Engineer: What surface of the target does the binder cover?

Analyst: An arginine-rich patch on a DUF4258 domain-containing protein from Betaproteobacteria. It takes in the end of a helix, the loop and strand that follow, and part of another helix. The structures and binding outcomes here all come from a model, and none is measured.

Engineer: The target sequence is: MSSYKSLSDFEVLQDVRALVRRNRIRFTVHAEERMAERGFDRSQVRDCLSSGFFVERPSLPNRNGVVEYKFNMQAVIDGDTMQVVASLRPDENVVVITVIDSN

The starting binder is an antibody Fv: VH: QVQLQQSGPGLVKPSQTLSLTCGISGDSVSNNDAEWNWLRQSPSRGLEWLGRTLYRFKWYNDYAVSMKSRITINPDTSRNQFSLQLNSVTPEDTAVYYCARLGIYTRGHSGTYFDVWGRGTLVTVSS VL: QSVLTQPPSASGTPGQRVTISCSGSSSNIRSNDVNWYQQVPGKPPKLLIYYNNKRPSGVSDRFSGSKSGTSASLAISGLQSEDEADYYCEAWDDSDFEYVFGGGTKLTVL

Predicted starting complex, target first:
């Protein structure tokens, strides 16, 4: 029996912003490579996660006993539109998977 | 201008709770841009971060993984201070304990730095 | 013991340049800024270098910091007797979500 409760889109957003304010963010090697290629630094990614909006509804693709939401968040940061593709483990951390320059 | 004033007993018996308080002048414990930290220093372990309390439109606490089961850090806005409680102490918890402020994040950087430190309090855990 | 590795001691004569290394990992030094603290015996640590290479007001330009890969370095040029102190590096670690320190380096001025 699963004892976890699904989060609403708003609850996912709130939890992402709370974790960012606590600097509980990890970056995959792939994300760091894409950031270097596109000229985004960690501060800009943090800004996107703090102020952006979901491009589409967060999804819950992993059902192996780990609650993990996948999401794509967009914001205009320093004049550039960027998207951050990341995962949320509620009240634990955010993992940045990649960044996209949407200009 | 920001100063930190530490207080608390210097001797604690094993299995008891270590309690320390850090008073803040020149800043507010609820400053949205600051973090309020406890650290300790011993010859065997050097400097160790223990945890923090911080206000970001609500209160958060974060603790070192090694300390999570025994530690509590509480803000007190009415007295403009924050406290450390460390339960079930052993002689390995003997150290100089520091409170410290972590200052404002600057754009383009992943973190910040401990810019104000208390004077330190030697706590000895001994029978 | 310490998450970041520093030599336990360093030494030099007045006027020399001394460097102190700090070795970490991809989850701390490579990914995050490094800060340095000076500690004179009997006193709390004092911020010496922040954001890898910046000096606070009142810190001599004889002190400089650098970072490459998973390592950081503090350099002290024109060594003086008052530089005799302990030096600690520090960074955020995003594997454990905590601030991590080096074990400290005792600098002796001969």
């Amino acid at each position: 029996m699963s004892s976890y409760k699904s989060l609403s889109d708003f609850e996912v957003l709130q939890d992402v912003r709370a974790l960012v304010r606590r600097n509980r963010i990890r970056f995959t090697v792939h994300a760091e490579e894409r950031m270097a290629e596109r000229g985004f630094d960690r501060s800009q990614v943090r800004d996107c996660l703090s102020s952006g909006f979901f491009v589409e509804r967060p999804s819950l693709p992993n059902r192996n006993g780990v609650v993990e939401y996948k999401f794509n968040m967009q914001a205009v940061i320093d004049g550039d539109t960027m998207q951050v593709v990341a995962s949320l483990r509620p009240d634990e951390n955010v993992v940045v998977i990649t960044v996209i320059d949407s200009n | 201008q920001v100063q930190l004033q530490q207080s608390g007993p210097g001797l604690v018996k094993p299995s008891q709770t270590l309690s320390l308080t850090c008073g803040i002048s020149g800043d507010s414990v609820s400053n949205n841009d600051a973090e309020w930290n406890w650290l300790r220093q011993s010859p065997s372990r050097g400097l160790e971060w223990l945890g923090r309390t911080l206000y970001r439109f609500k209160w958060y606490n974060d603790y070192a993984v090694s300390m999570k089961s025994r530690i509590t850090i509480n803000p007190d806005t009415s007295r403009n201070q924050f406290s450390l409680q460390l339960n079930s102490v052993t002689p390995e918890d003997t150290a100089v304990y520091y409170c410290a402020r972590l200052g404002i994040y600057t754009r383009g950087h992943s973190g910040t730095y401990f810019d104000v430190w208390g004077r330190g309090t030697l706590v000895t855990v001994s029978s | 013991q310490s998450v970041l590795t520093q030599p336990p001691s360093a030494s030099g004569t007045p006027g020399q340049r001394v460097t102190i290394s700090c070795s970490g990992s991809s989850s701390n030094i490579r990914s995050n800024d490094v800060n340095w603290y000076q500690q004179v015996p009997g006193k709390p640590p004092k911020l010496l270098i922040y954001y890898n290479n910046k000096r606070p007001s009142g810190v001599s330009d004889r002190f400089s910091g650098s970072k490459s890969g998973t390592s950081a370095s503090l350099a002290i040029s024109g060594l003086q007797s008052e530089d005799e102190a302990d030096y600690y590096c520090e960074a955020w670690d995003d594997s454990d979500f905590e601030y991590v320190f080096g074990g400290g380096t005792k600098l002796t001025v001969l």

How do we tell the residues apart?

Analyst: HC and LC mark the binder's heavy and light chains, each numbered sequentially. Residues without a chain label belong to the target.

Engineer: What happens with LC tryptophan 92 to serine, in CDR-L3?

Analyst: Predicted affinity decreases sharply. LC Trp92 rests against Asn23 in the target's loop and hydrogen bonds to its backbone. With serine, the model cannot place the binder with confidence, so there are no new contacts to trust. The indole offers a broad surface and a hydrogen bond donor together, and serine is probably too small to replace it.

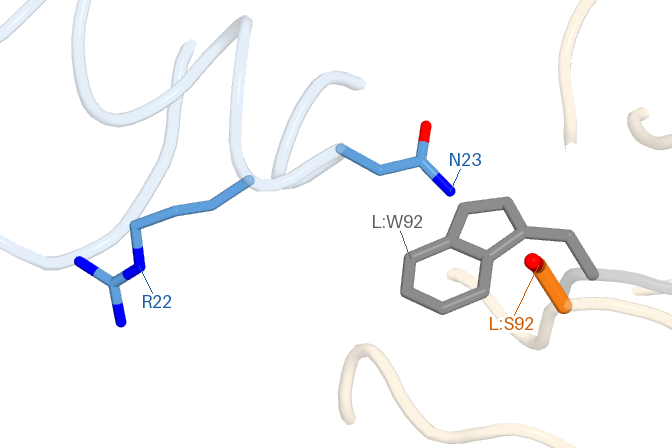
LC tryptophan 92 to serine near target Arg22 and Asn23, with the old side chain gray, the new one orange and target residues blue. Only one of the repeated predictions is pictured each time, with dashes for its possible hydrogen bonds; the discussion ignores those that don't recur across predictions.

Engineer: And HC phenylalanine 57 to glutamine, in CDR-H2?

Analyst: That mutant scores about level with the starting design, which we keep. The ring lies against Arg21, whereas glutamine finds no lasting contact. Elsewhere, HC Arg107 settles against Asp47, and the backbone of HC Gly108 loses its hydrogen bond to Ser43. Either these changes offset one another or the ring contributes little at this stage.

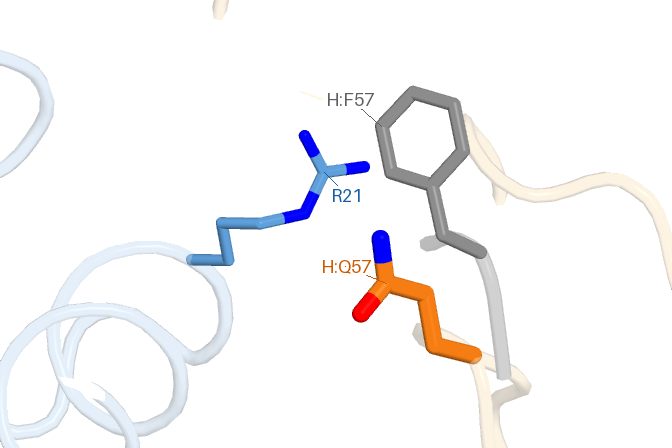
HC phenylalanine 57 to glutamine, shown with target Arg21.

Engineer: How does LC asparagine 32 to aspartate fare?

Analyst: It is predicted to bind worse. This CDR-L1 asparagine has no stable contact with the target, and aspartate only grazes Asn23. Meanwhile the neighboring LC Ser31 loses its hydrogen bond to Arg42. An acid might seem suited to so basic a surface, but this one gains no salt bridge and may disturb its own loop.

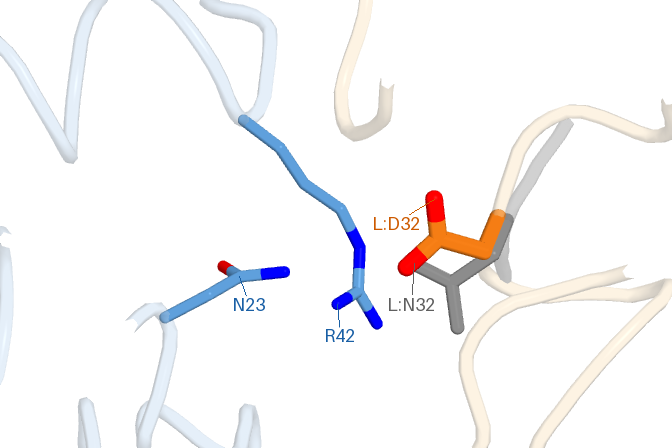
LC asparagine 32 to aspartate, with target Asn23 and Arg42.

Engineer: What about LC serine 95 to lysine, in CDR-L3?

Analyst: The calculation favors it, and this mutant becomes the best design so far. Serine and lysine both hydrogen bond to Arg26 through their own backbone, so that link survives the swap. HC Arg107 also comes to rest on Asp47, but it does so in the HC Gln57 mutant too, with no net benefit. The contacts leave the improvement largely unexplained.

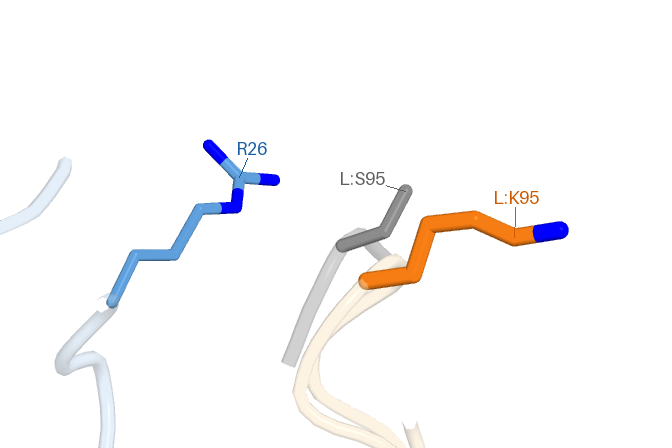
LC serine 95 to lysine beside target Arg26.

Engineer: With LC Lys95 in place, what does HC serine 110 to aspartate do?

Analyst: It scores below the best design so far. The backbone of this CDR-H3 serine hydrogen bonds to Asn23, while aspartate holds no steady contact. HC Glu35 also loses its packing and salt bridge with Arg21, and HC Leu54 comes off Arg22. A new backbone hydrogen bond from LC Ser31 to Arg42 apparently cannot compensate. The spread of the losses suggests that the aspartate shifts how the binder sits.

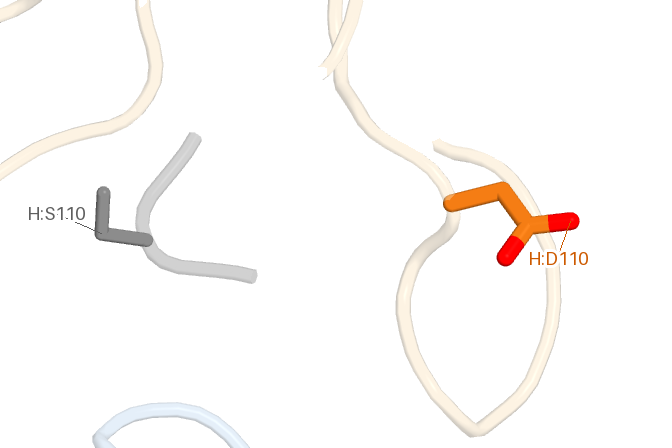
HC serine 110 to aspartate, with the old binder laid onto the new pose and no target residue near enough to draw.

Engineer: And HC glutamate 35 to aspartate, in CDR-H1?

Analyst: The mutant is far inferior by the score. Glutamate lies against Arg21 and forms a salt bridge with it. Aspartate makes those contacts with Arg22 instead, and the binder takes a different pose. The charge is the same but the side chain is one carbon shorter, so reach probably decides which arginine it pairs with.

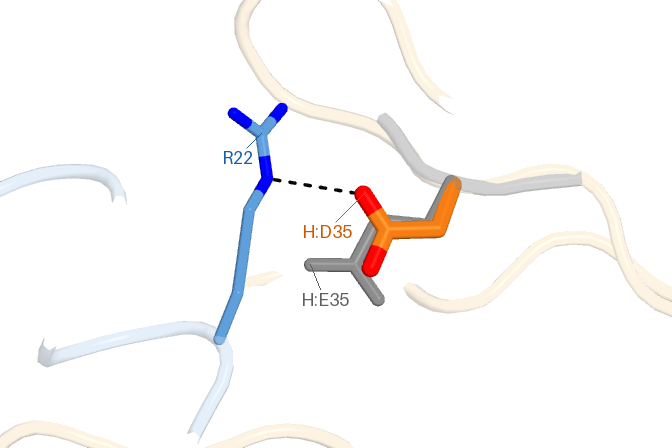
HC glutamate 35 to aspartate near target Arg22, with the old binder laid onto the new pose.

Engineer: What comes of LC aspartate 94 to methionine?

Analyst: A large decrease in predicted affinity. This CDR-L3 aspartate forms a salt bridge with Arg42, and its backbone hydrogen bonds to Arg26. Methionine keeps neither and merely brushes Ile25, Arg26 and Phe27. HC Glu35 loses its hold on Arg21 as well. The aspartate likely anchors the loop between the target's strand and helix, and an uncharged side chain cannot supply that ion pair.

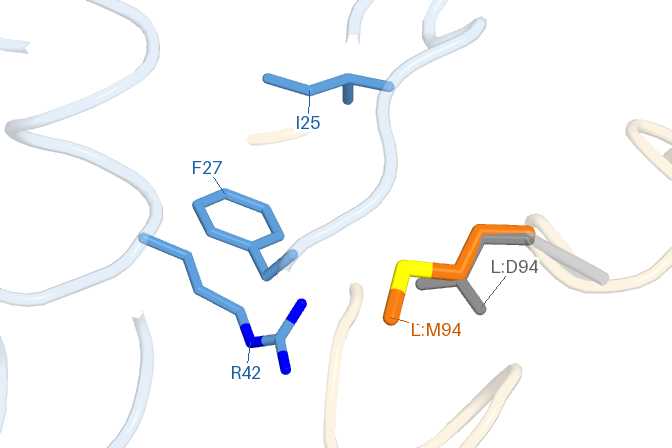
LC aspartate 94 to methionine, with target Ile25, Phe27 and Arg42.

Engineer: How about HC histidine 109 to arginine, in CDR-H3?

Analyst: Predicted affinity is essentially unchanged, so histidine stays. It only skims Ser43, and arginine only skims Arg46. The position seems too peripheral for the added length or charge to matter.

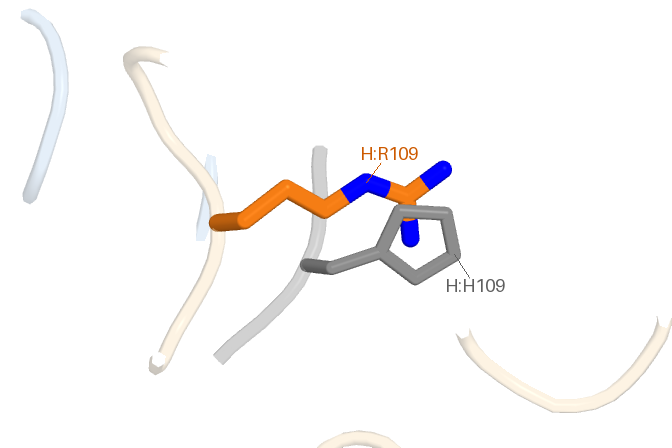
HC histidine 109 to arginine, with no target residue close enough to draw.

Engineer: And HC asparagine 32 to threonine, in CDR-H1?

Analyst: The calculation has no real preference, and we keep asparagine. Both residues hydrogen bond to Arg21 through their backbone. That presumably explains why another small polar side chain serves equally well.

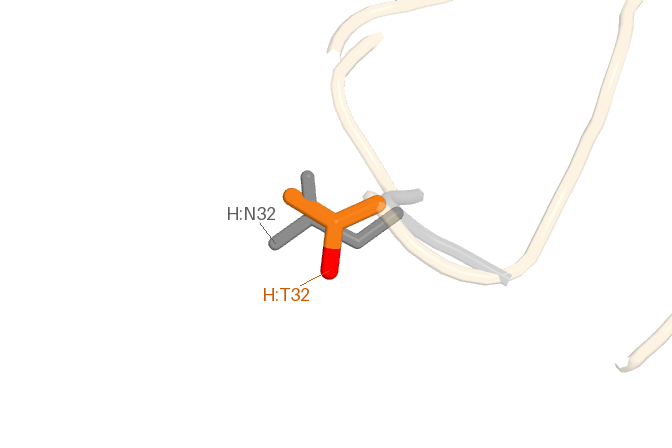
HC asparagine 32 to threonine, with no target residue within drawing range.

Engineer: What does HC tyrosine 60 to phenylalanine give?

Analyst: This swap is disfavored by the calculation. The CDR-H2 tyrosine lies across Ala18 and Arg22, while phenylalanine keeps only Arg22. HC Glu35 also loses its packing and salt bridge with Arg21, and HC Leu54 leaves Arg22. Only a hydroxyl is removed, so that group may help seat the ring and its neighbors, although it shows no hydrogen bond to the target.

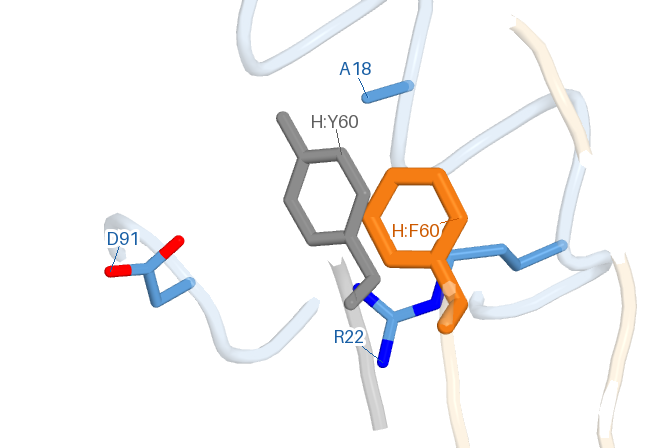
HC tyrosine 60 to phenylalanine, with target Ala18, Arg22 and Asp91.

Engineer: And HC arginine 56 to leucine, in the same loop?

Analyst: It is predicted to bind better, and it joins LC Lys95 in the best design so far. The arginine presses against Arg21, putting like charges close together. Leucine keeps the contact without the charge and also covers Ala18, which HC Phe57 now reaches too. HC Glu35 no longer packs against Arg21, but their salt bridge remains. The gain plausibly comes from removing repulsion and fitting a nonpolar group against the helix, though this swap cannot separate the two effects.

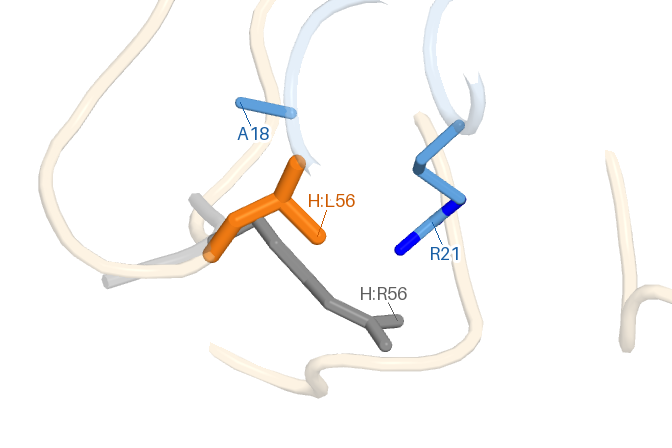
HC arginine 56 to leucine beside target Ala18 and Arg21.

Engineer: On that design, what does HC glycine 108 to leucine do?

Analyst: The two score about the same, and glycine stays. By now this CDR-H3 residue makes only glancing contact with Ser43, and leucine does no more. There seems to be room for a side chain but little for it to grip.

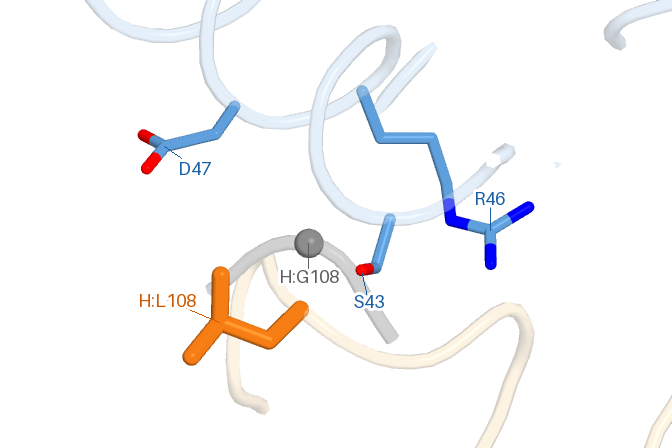
HC glycine 108 to leucine, with target Ser43, Arg46 and Asp47.

Engineer: What about HC glycine 108 to threonine?

Analyst: It is neither superior nor inferior by the score, so it is not carried forward. Threonine brushes Arg46 and Asp47 as well as Ser43, without a firm contact. No side chain, a nonpolar one and a polar one fare alike, which suggests a tolerant edge of the interface.

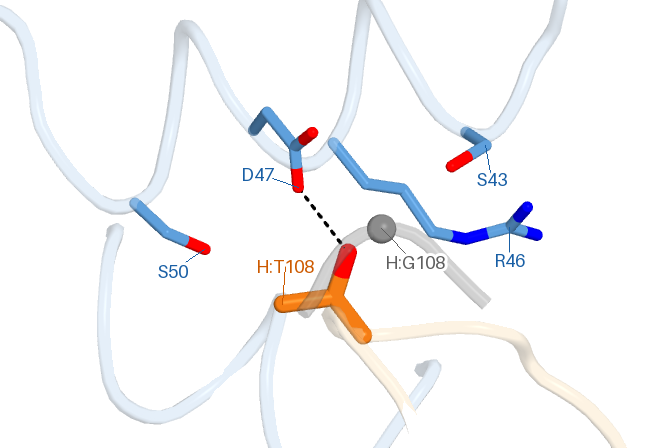
HC glycine 108 to threonine, with target Ser43, Arg46, Asp47 and Ser50.

Engineer: And next door, HC arginine 107 to lysine?

Analyst: Predicted binding holds about steady, and we keep arginine. Either residue lies against Asp47, and both are long and positively charged, which suits an acidic neighbor. HC Tyr105 gains contact with Arg46, to no evident benefit.

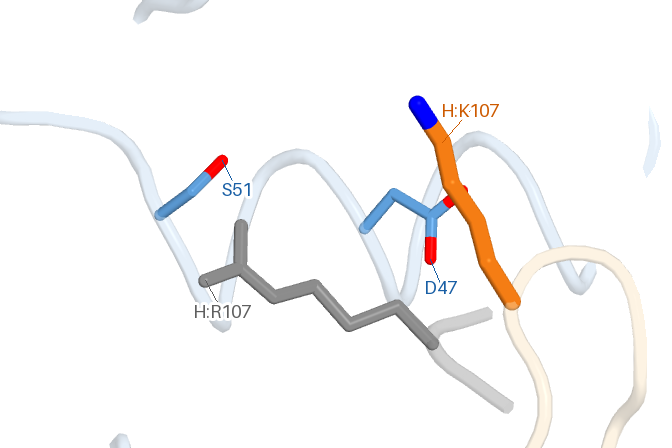
HC arginine 107 to lysine, with target Asp47 and Ser51.

Engineer: What does HC glutamate 35 to aspartate do now that HC Leu56 is present?

Analyst: It scores far below the best design so far. Glutamate's salt bridge to Arg21 again gives way to packing and a salt bridge with Arg22. The same result in both backgrounds strengthens the inference that this position needs glutamate's length as well as its charge.

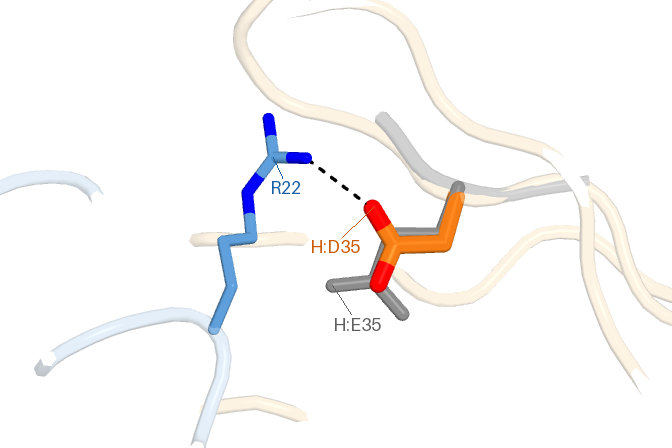
HC glutamate 35 to aspartate in the HC Leu56 design, shown with target Arg22 and the old binder laid onto the new pose.

Engineer: Which design is best overall?

Analyst: The one carrying LC serine 95 to lysine and HC arginine 56 to leucine. It is predicted to bind far better than the starting design, and its interface is modelled with confidence.

Its sequence is: VH: QVQLQQSGPGLVKPSQTLSLTCGISGDSVSNNDAEWNWLRQSPSRGLEWLGRTLYLFKWYNDYAVSMKSRITINPDTSRNQFSLQLNSVTPEDTAVYYCARLGIYTRGHSGTYFDVWGRGTLVTVSS VL: QSVLTQPPSASGTPGQRVTISCSGSSSNIRSNDVNWYQQVPGKPPKLLIYYNNKRPSGVSDRFSGSKSGTSASLAISGLQSEDEADYYCEAWDDKDFEYVFGGGTKLTVL

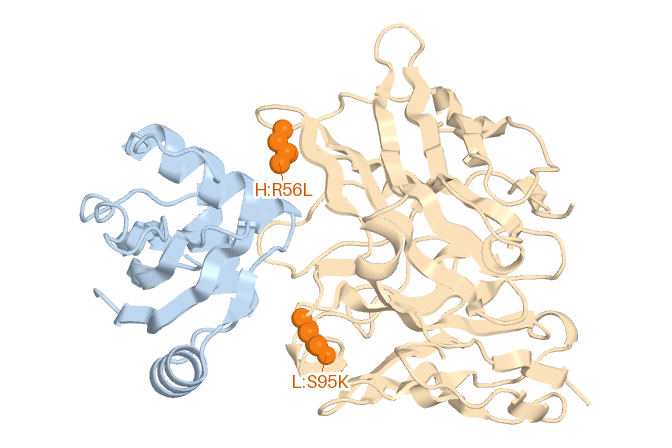
The whole final complex, with the target pale blue, the binder pale orange and the side chains that differ from the start as orange spheres.

Engineer: So what does this target want from a binder?

Analyst: The predictions favor precisely placed acids, with HC Glu35 reaching Arg21 and LC Asp94 pairing with Arg42. HC Asp62 also forms salt bridges with Arg22 and Arg24, though no mutant tests it.

Around those charges they favor close packing: the indole of LC Trp92 on Asn23, tyrosine at HC 60 across Ala18 and Arg22, and nonpolar leucine at HC 56 on Ala18 and Arg21. The untested LC Phe97 covers Arg24, Ile25, Arg26 and Asn93. Serine is preferred to aspartate at HC 110, and lysine to serine at LC 95, where the contact runs through the backbone. HC 32, 107, 108 and 109 tolerate the swaps tried, as does HC 57 in the starting design.

The calculation argues against a positive charge at HC 56 beside Arg21, against shortening or removing the anchoring acids, and against trimming LC Trp92 or HC Tyr60. It also disfavors new aspartates at LC 32 and HC 110. Even on this basic surface, an acid appears to help only where it reaches a suitable arginine without upsetting the surrounding contacts.